Researcher: The target is the UPF0434 protein RPB_0294 from Rhodopseudomonas palustris, or possibly one domain of it: MTTPPERPETSVDRKLLEILVCPVTKGPLEFDAARQELISRGAKLAYPIRDGIPIMLPEEARKLG

The starting design is an 81-residue minibinder: SLSKRIAKRLLKEIKALVEEFDRSSGEKERRRIEEKIEEKDEELVEYDPEIGFFLLRGLEKEGMKGVKSVLQIVESVLLKQ

This is the structural model for those sequences.
């Protein structure tokens, strides 16, 4: 019997992921579990998640190319 | 509802304290402001435990960046209702 995928220890609450929007565009976010980021395609920003806390501040976000 | 209105008032007070923190320059004054924010976060738990605990954890883990981020989330998502 194969084991299910492992969950990251510091994952963001799933309920929160369903309601979060980009503070710049108010549009949807994509969760990148491997990088622990919330990606806003509209703003071209990736917001970091630190210790399970999304840092929804554009000045803290990684710019997408 | 009354709980929602009280929660909104507390959130405004917390936001004002964050602005006061940004204007402060002394370590003693900043610690006092952080303590006031924590007290308001704890009061908020009584009226909206999810938001209150979220702010407390944000402060604990990421300091004022955590508080600012949680306030942004609440304002963009929860206060629009």
């Amino acid at each position: 019997m194969t084991t299910p995928p492992e969950r990251p220890e510091t994952s963001v609450d799933r309920k929160l992921l369903e309601i979060l929007v980009c503070p710049v565009t108010k549009g949807p976010l994509e969760f990148d579990a491997a990088r622990q980021e919330l990606i806003s395609r509209g703003a071209k920003l990736a917001y970091p998640i630190r210790d399970g806390i999304p840092i929804m501040l554009p000045e803290e976000a990684r710019k997408l190319g | 509802s009354l709980s929602k209105r009280i929660a909104k008032r507390l959130l405004k007070e917390i936001k004002a304290l964050v602005e006061e923190f940004d204007r402060s320059s002394g370590e003693k004054e900043r610690r006092r402001i952080e303590e006031k924010i924590e007290e308001k976060d704890e009061e908020l738990v009584e009226y909206d435990p999810e938001i209150g605990f979220f702010l407390l954890r944000g402060l604990e883990k990421e300091g004022m960046k955590g508080v600012k981020s949680v306030l942004q989330i609440v304002e963009s998502v929860l206060l629009k209702q």

How does it sit on the target?

Modeller: Every structure and binding outcome here is computed, and none is measured. Binder helices 3 and 4 form the interface. From helix 3, F54, K61 and E62 meet target L16 and the stretch from R50 to I55. From helix 4, S69 hydrogen-bonds to the target backbone, I73 rests on target L20, P54 and M56, and K65 forms a salt bridge with target E60. Binder K68, Q72 and V77 meet further nonpolar residues.

Researcher: Binder R57, in helix 3, only grazes target D51 and I53. Should I expect R57Y to leave binding intact, or change it?

Modeller: Leave it about intact, by prediction. Tyrosine lies against both residues and hydrogen-bonds to the target D51 backbone, but binder F54 loses target P54 and binder K61 loses target I53. These changes may cancel. The starting design remains the running best.

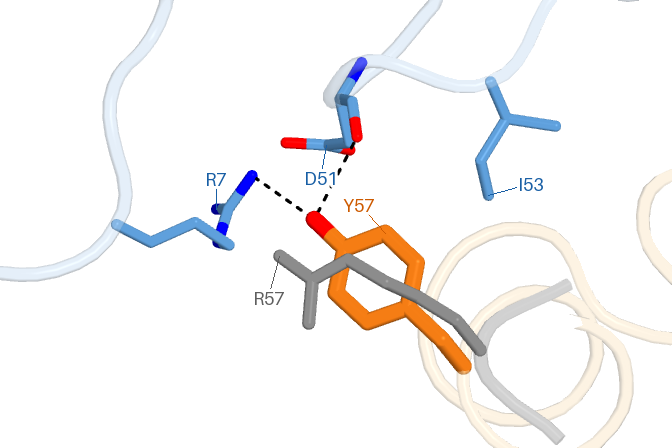
R57Y near target R7, D51 and I53, with the old side chain gray, the new one orange and target residues blue. Only one of the repeated predictions is pictured each time, with dashes for its possible hydrogen bonds; the description keeps to bonds found in a majority of the models.

Researcher: Binder K68 rests against target L57. Is the K68V candidate a better binder than the running best?

Modeller: No, it is predicted to be poorer. It has no reliable placement, so I can only infer that valine is too short to preserve that contact.

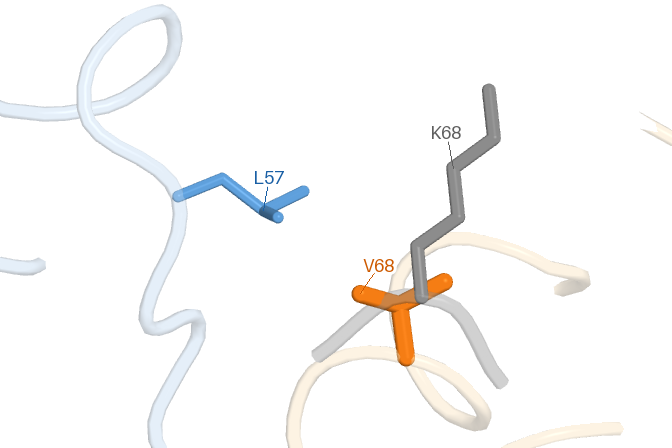
K68V beside target L57.

Researcher: Binder S69 hydrogen-bonds to the backbone of target P54 and M56 and touches I55. Is it correct that S69I outperforms the running best?

Modeller: No, it is predicted to underperform badly, and its position on the target is uncertain. Isoleucine lacks the hydroxyl for those bonds and probably crowds the backbone.

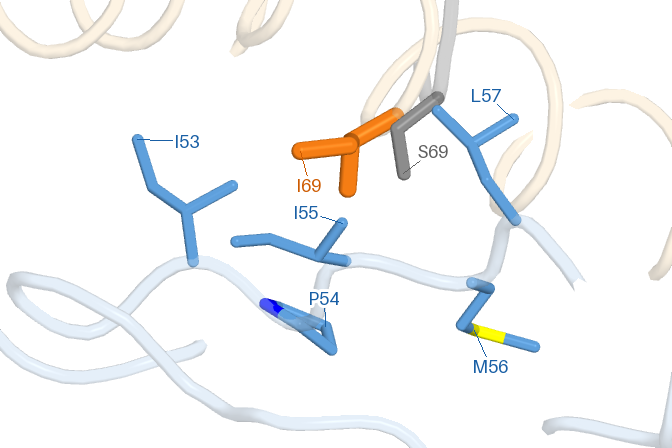
S69I with target I53 through L57.

Researcher: Binder E62 lies against target R50 and I55, near the similarly charged D51. Would E62W change binding?

Modeller: Yes, much for the worse in the prediction. No dependable arrangement emerges. Losing the acid beside positive target R50 may hurt, as may the bulky rings.

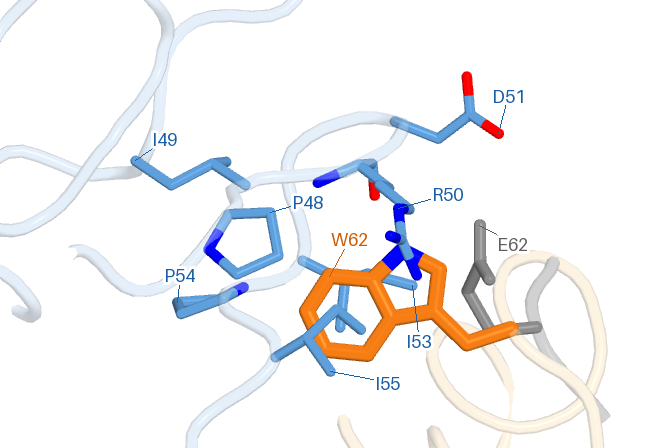
E62W laid onto the earlier design's pose, with target P48 through I55.

Researcher: Does E62F, at that same contact with target R50 and I55, make a better binder?

Modeller: No, predicted binding is far poorer, again without a trustworthy structure. A smaller aromatic also fails, suggesting that nonpolar bulk cannot replace glutamate here.

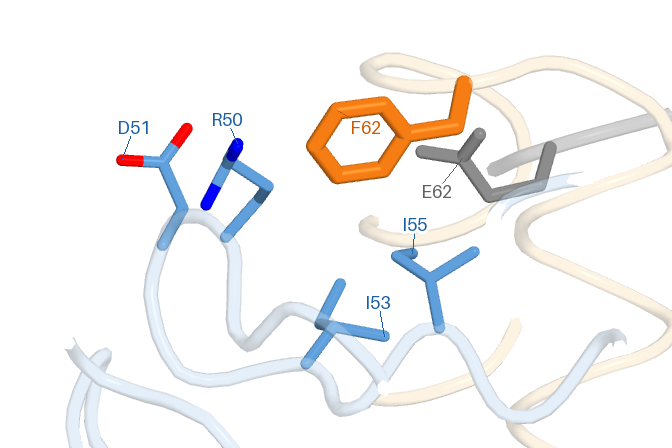
E62F near target R50, D51, I53 and I55.

Researcher: Binder V77 touches target I19. Does V77E outperform the running best?

Modeller: No, it is computed to underperform. Its contacts are unresolved, but a charge is probably costly against this hydrophobic side chain, which cannot replace the water that a carboxylate gives up.

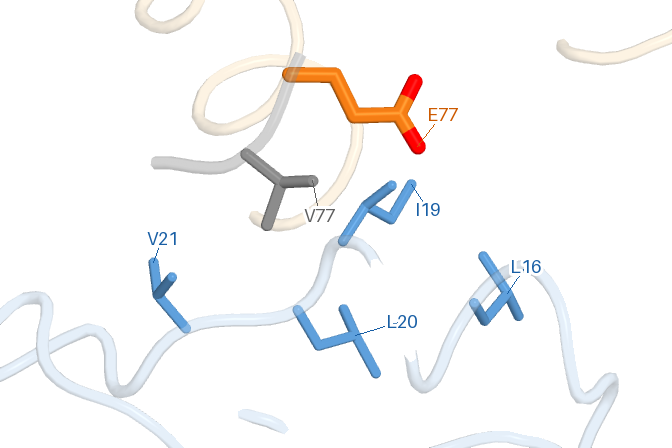
V77E near target L16, I19, L20 and V21.

Researcher: E62D keeps the binder's negative charge at the position facing target R50 and I55. Should binding stay intact?

Modeller: No, it is expected to fall sharply, with no clear binding geometry. Aspartate is one carbon shorter, so reach seems to matter even when charge is preserved.

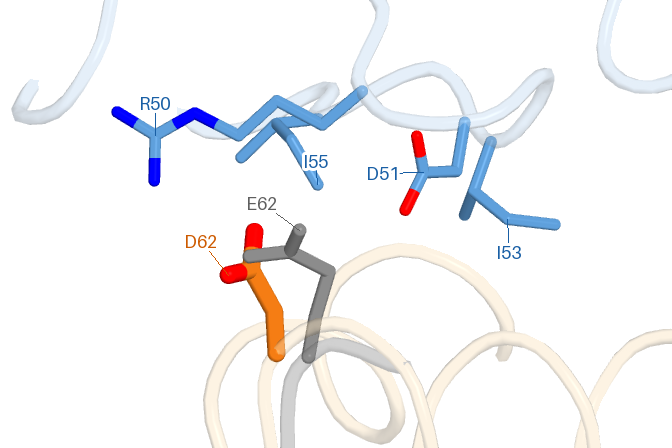
E62D near target R50, D51, I53 and I55.

Researcher: S69V replaces the serine bonded to the backbone of target P54 and M56. Is this a better binder?

Modeller: No, it is predicted to be far poorer and cannot be placed reliably. Valine is smaller than isoleucine, but both are branched and lack a hydroxyl, so the site probably needs a small hydrogen-bonding group.

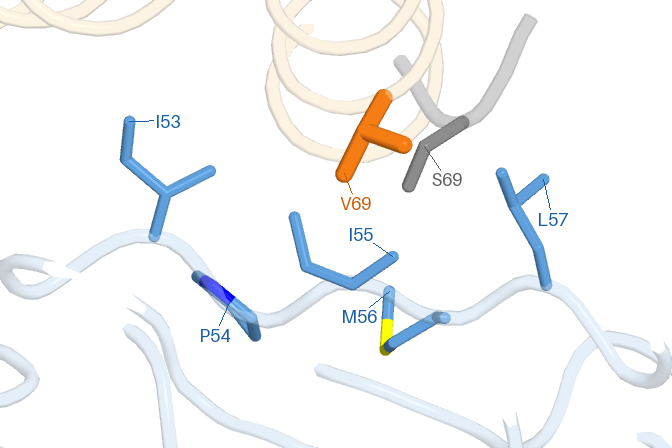
S69V with target I53 through L57.

Researcher: Binder Q72 sits against target P23. Is it correct that Q72I outperforms the running best?

Modeller: Correct, predicted binding improves, and Q72I is carried forward. Isoleucine keeps the contact with target P23, although binder F54 loses target P54. A nonpolar side chain plausibly suits the proline ring better than an amide does.

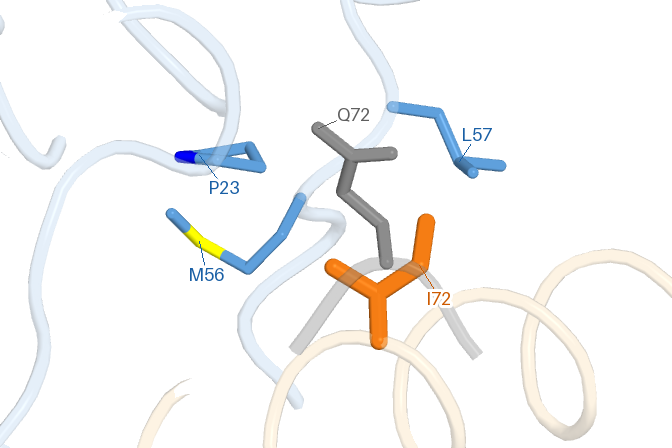
Q72I near target P23, M56 and L57.

Researcher: In this running best, binder R57 touches target E9 and I53 and hydrogen-bonds to the E9 backbone. Would R57S change binding?

Modeller: Yes, for the worse, as modelled. Serine scarcely reaches target I53, the binder shifts, and its S69 loses the bond to target P54. A longer side chain may help hold the binder in place.

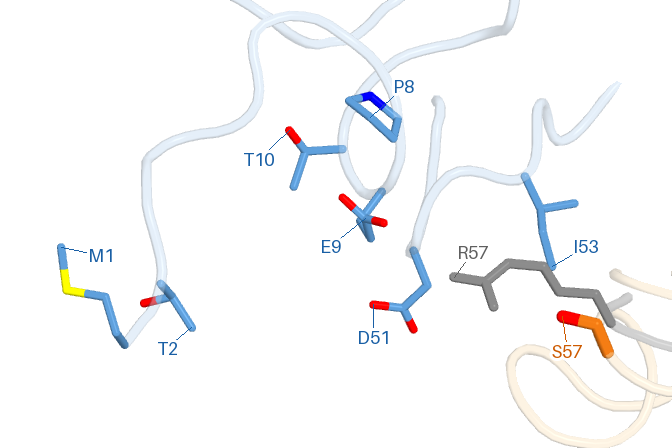
R57S with target residues including E9, D51 and I53.

Researcher: Binder K28, in helix 2, has no persistent target contact. Is K28A a better binder?

Modeller: No, the two are predicted to be on par, so lysine stays. Alanine makes no lasting contact either, as expected away from the interface.

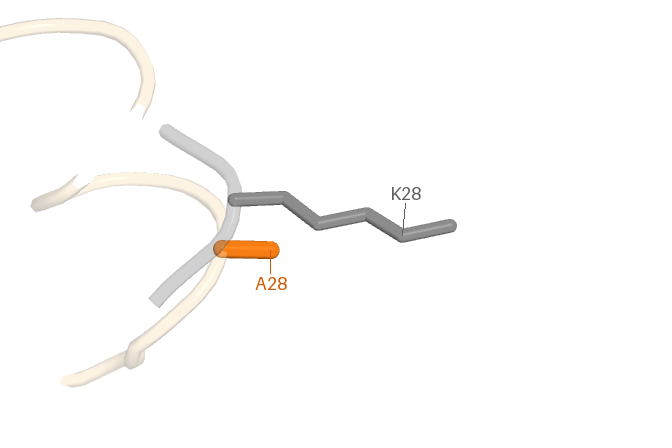
K28A, with no target residue close enough to draw.

Researcher: With Q72I present, R57Y replaces an arginine touching target E9 and I53. Does it outperform the running best?

Modeller: No, computed performance is level, and arginine stays. Tyrosine again meets target D51 and I53 and bonds to the D51 backbone. However, the binder moves, its F54 leaves target L16, and its S69 loses the bond to target P54, perhaps offsetting the gain.

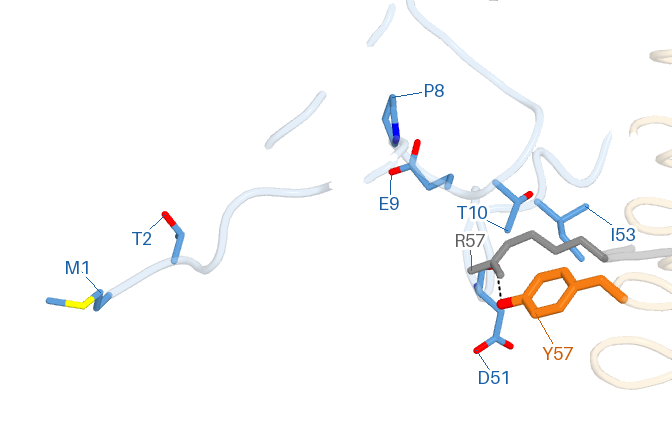
R57Y with target residues including E9, D51 and I53.

Researcher: Binder F54 leans on target L16. Should I expect F54I to leave binding intact?

Modeller: No, expect a large predicted loss. Isoleucine only brushes target L16. Both side chains are hydrophobic, so the ring's reach and shape probably matter.

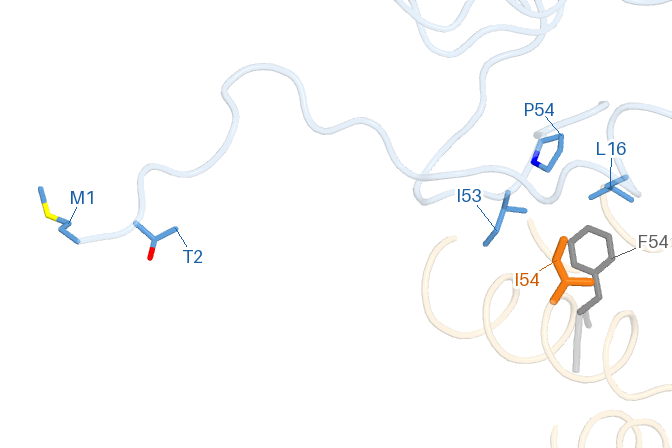
F54I with target residues including L16, I53 and P54.

Researcher: Binder K80, near the end of helix 4, makes no consistent target contact. Is K80D a better binder?

Modeller: No, they are modelled as about equal, and the mutation is left behind. Aspartate finds no steady partner either. Binder E62 gains a salt bridge with target R50, without evident overall benefit.

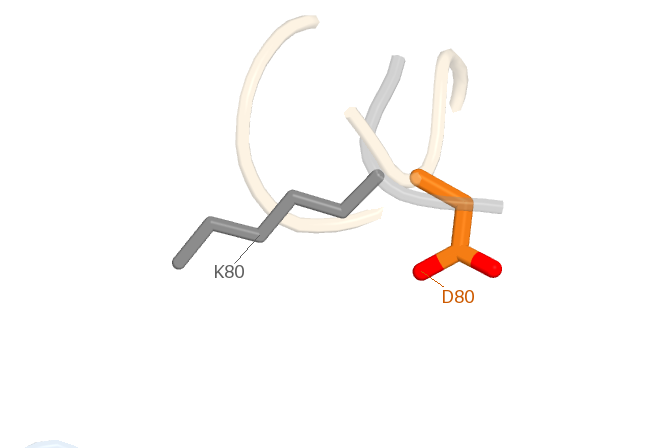
K80D with the old binder laid onto the new pose and no target residue close enough to draw.

Researcher: Binder S76, in helix 4, just brushes target V21. Is it correct that S76Q outperforms the running best?

Modeller: Correct, by a wide predicted margin, and S76Q joins Q72I in the running best. Glutamine lies against target L20 and hydrogen-bonds to the V21 backbone, probably spanning a gap that serine cannot. Elsewhere, binder E62 gains a salt bridge with target R50, binder K80 meets target I19, and binder I73 trades target M56 for L16.

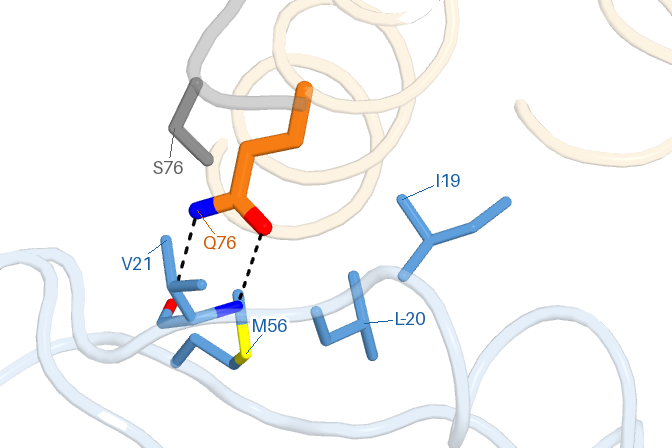
S76Q near target I19, L20, V21 and M56.

Researcher: Binder E62 now pairs with target R50 and still touches I55, close to D51. Would E62K change binding?

Modeller: Yes, the prediction is much worse. Lysine forms a salt bridge with target D51 but sits against positive R50 and gives up I55. Binder R57 also loses target I53, and binder S69 its bond to target P54. The new pairing apparently cannot repay those losses.

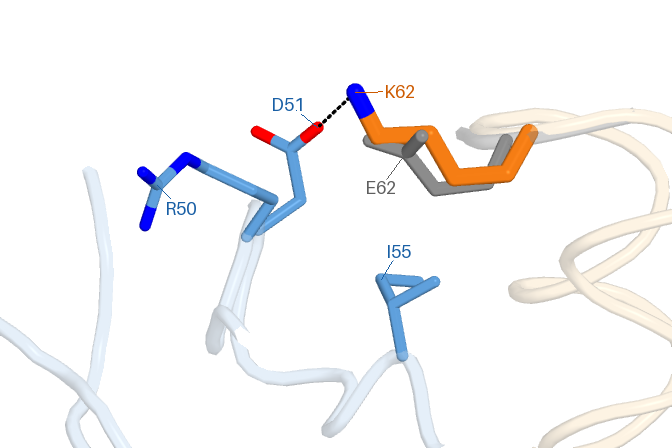
E62K near target R50, D51 and I55.

Researcher: Binder K80 now rests on target I19. Is K80R a better binder than the running best?

Modeller: No, predicted binding is similar, so lysine stays. Arginine keeps the same contact, which either long side chain can presumably supply.

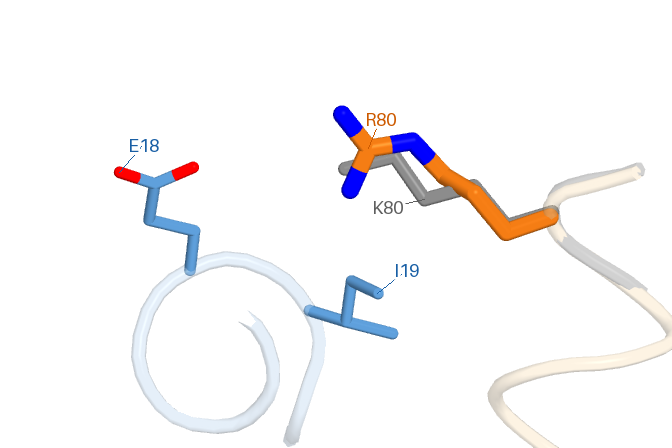
K80R near target E18 and I19.

Researcher: E62R replaces the glutamate that bridges to target R50 and touches I55. Does it outperform the running best?

Modeller: No, it is computed to fall far short. Arginine pairs with target D51 and touches R50, but loses I55. Binder R57 and K61 both leave target I53, and binder S69 loses its bond to target P54. As with lysine, reversing the charge seems to unsettle neighbouring contacts.

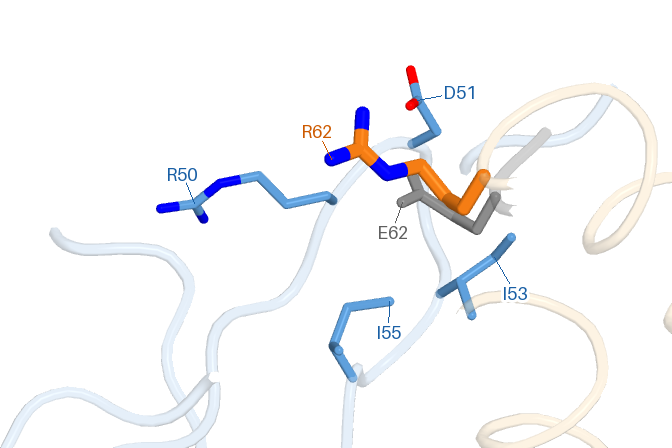
E62R near target R50, D51, I53 and I55.

Researcher: Binder R57 currently bonds to the backbone of target D51 and touches I53. Should R57E leave binding intact, or change it?

Modeller: Leave it about intact, by prediction, and the running best stands. Glutamate loses the hydrogen bond but keeps the contact with target I53. Together with tyrosine and serine, this suggests that reaching that isoleucine matters more than charge.

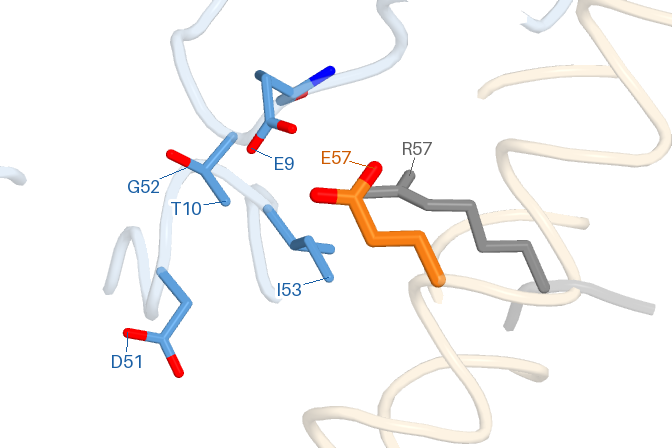
R57E with target residues including D51, G52 and I53.

Researcher: Which design is best overall?

Modeller: Q72I/S76Q, which has a confidently modelled interface and is predicted to bind far better than the start: SLSKRIAKRLLKEIKALVEEFDRSSGEKERRRIEEKIEEKDEELVEYDPEIGFFLLRGLEKEGMKGVKSVLIIVEQVLLKQ

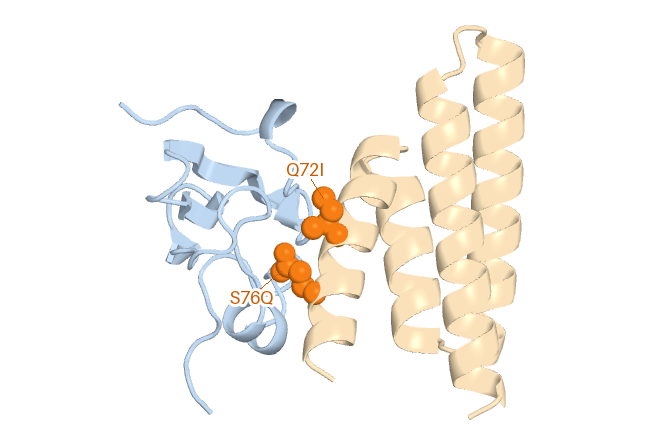
The final complex, with the target pale blue, the binder pale orange and the Q72I/S76Q side chains as orange spheres.

Researcher: What does this target want from a binder?

Modeller: The predictions favor nonpolar contact combined with hydrogen bonds to the target backbone. For those bonds, they favor a small serine at binder position 69, facing target P54 and M56, and a longer glutamine at 76, reaching target V21. For nonpolar contact, they favor binder F54 against target L16 and I53, binder V77 against target I19, and the long binder K68 against target L57. Isoleucine suits binder position 72, meeting target P23 at first and M56 in the final design. Binder position 62 appears to need both glutamate's length and its charge beside target R50.

Binder K61, K65 and I73 also line the interface, though no mutation tests them. Binder position 57 tolerates varied side chains that reach target I53, and the changes at 28 and 80 matter little. In the binder, the predictions disfavor branched hydrophobes at 69, an acid at 77, shorter side chains such as isoleucine at 54, serine at 57 or valine at 68, and aromatic, positive or shortened residues at 62.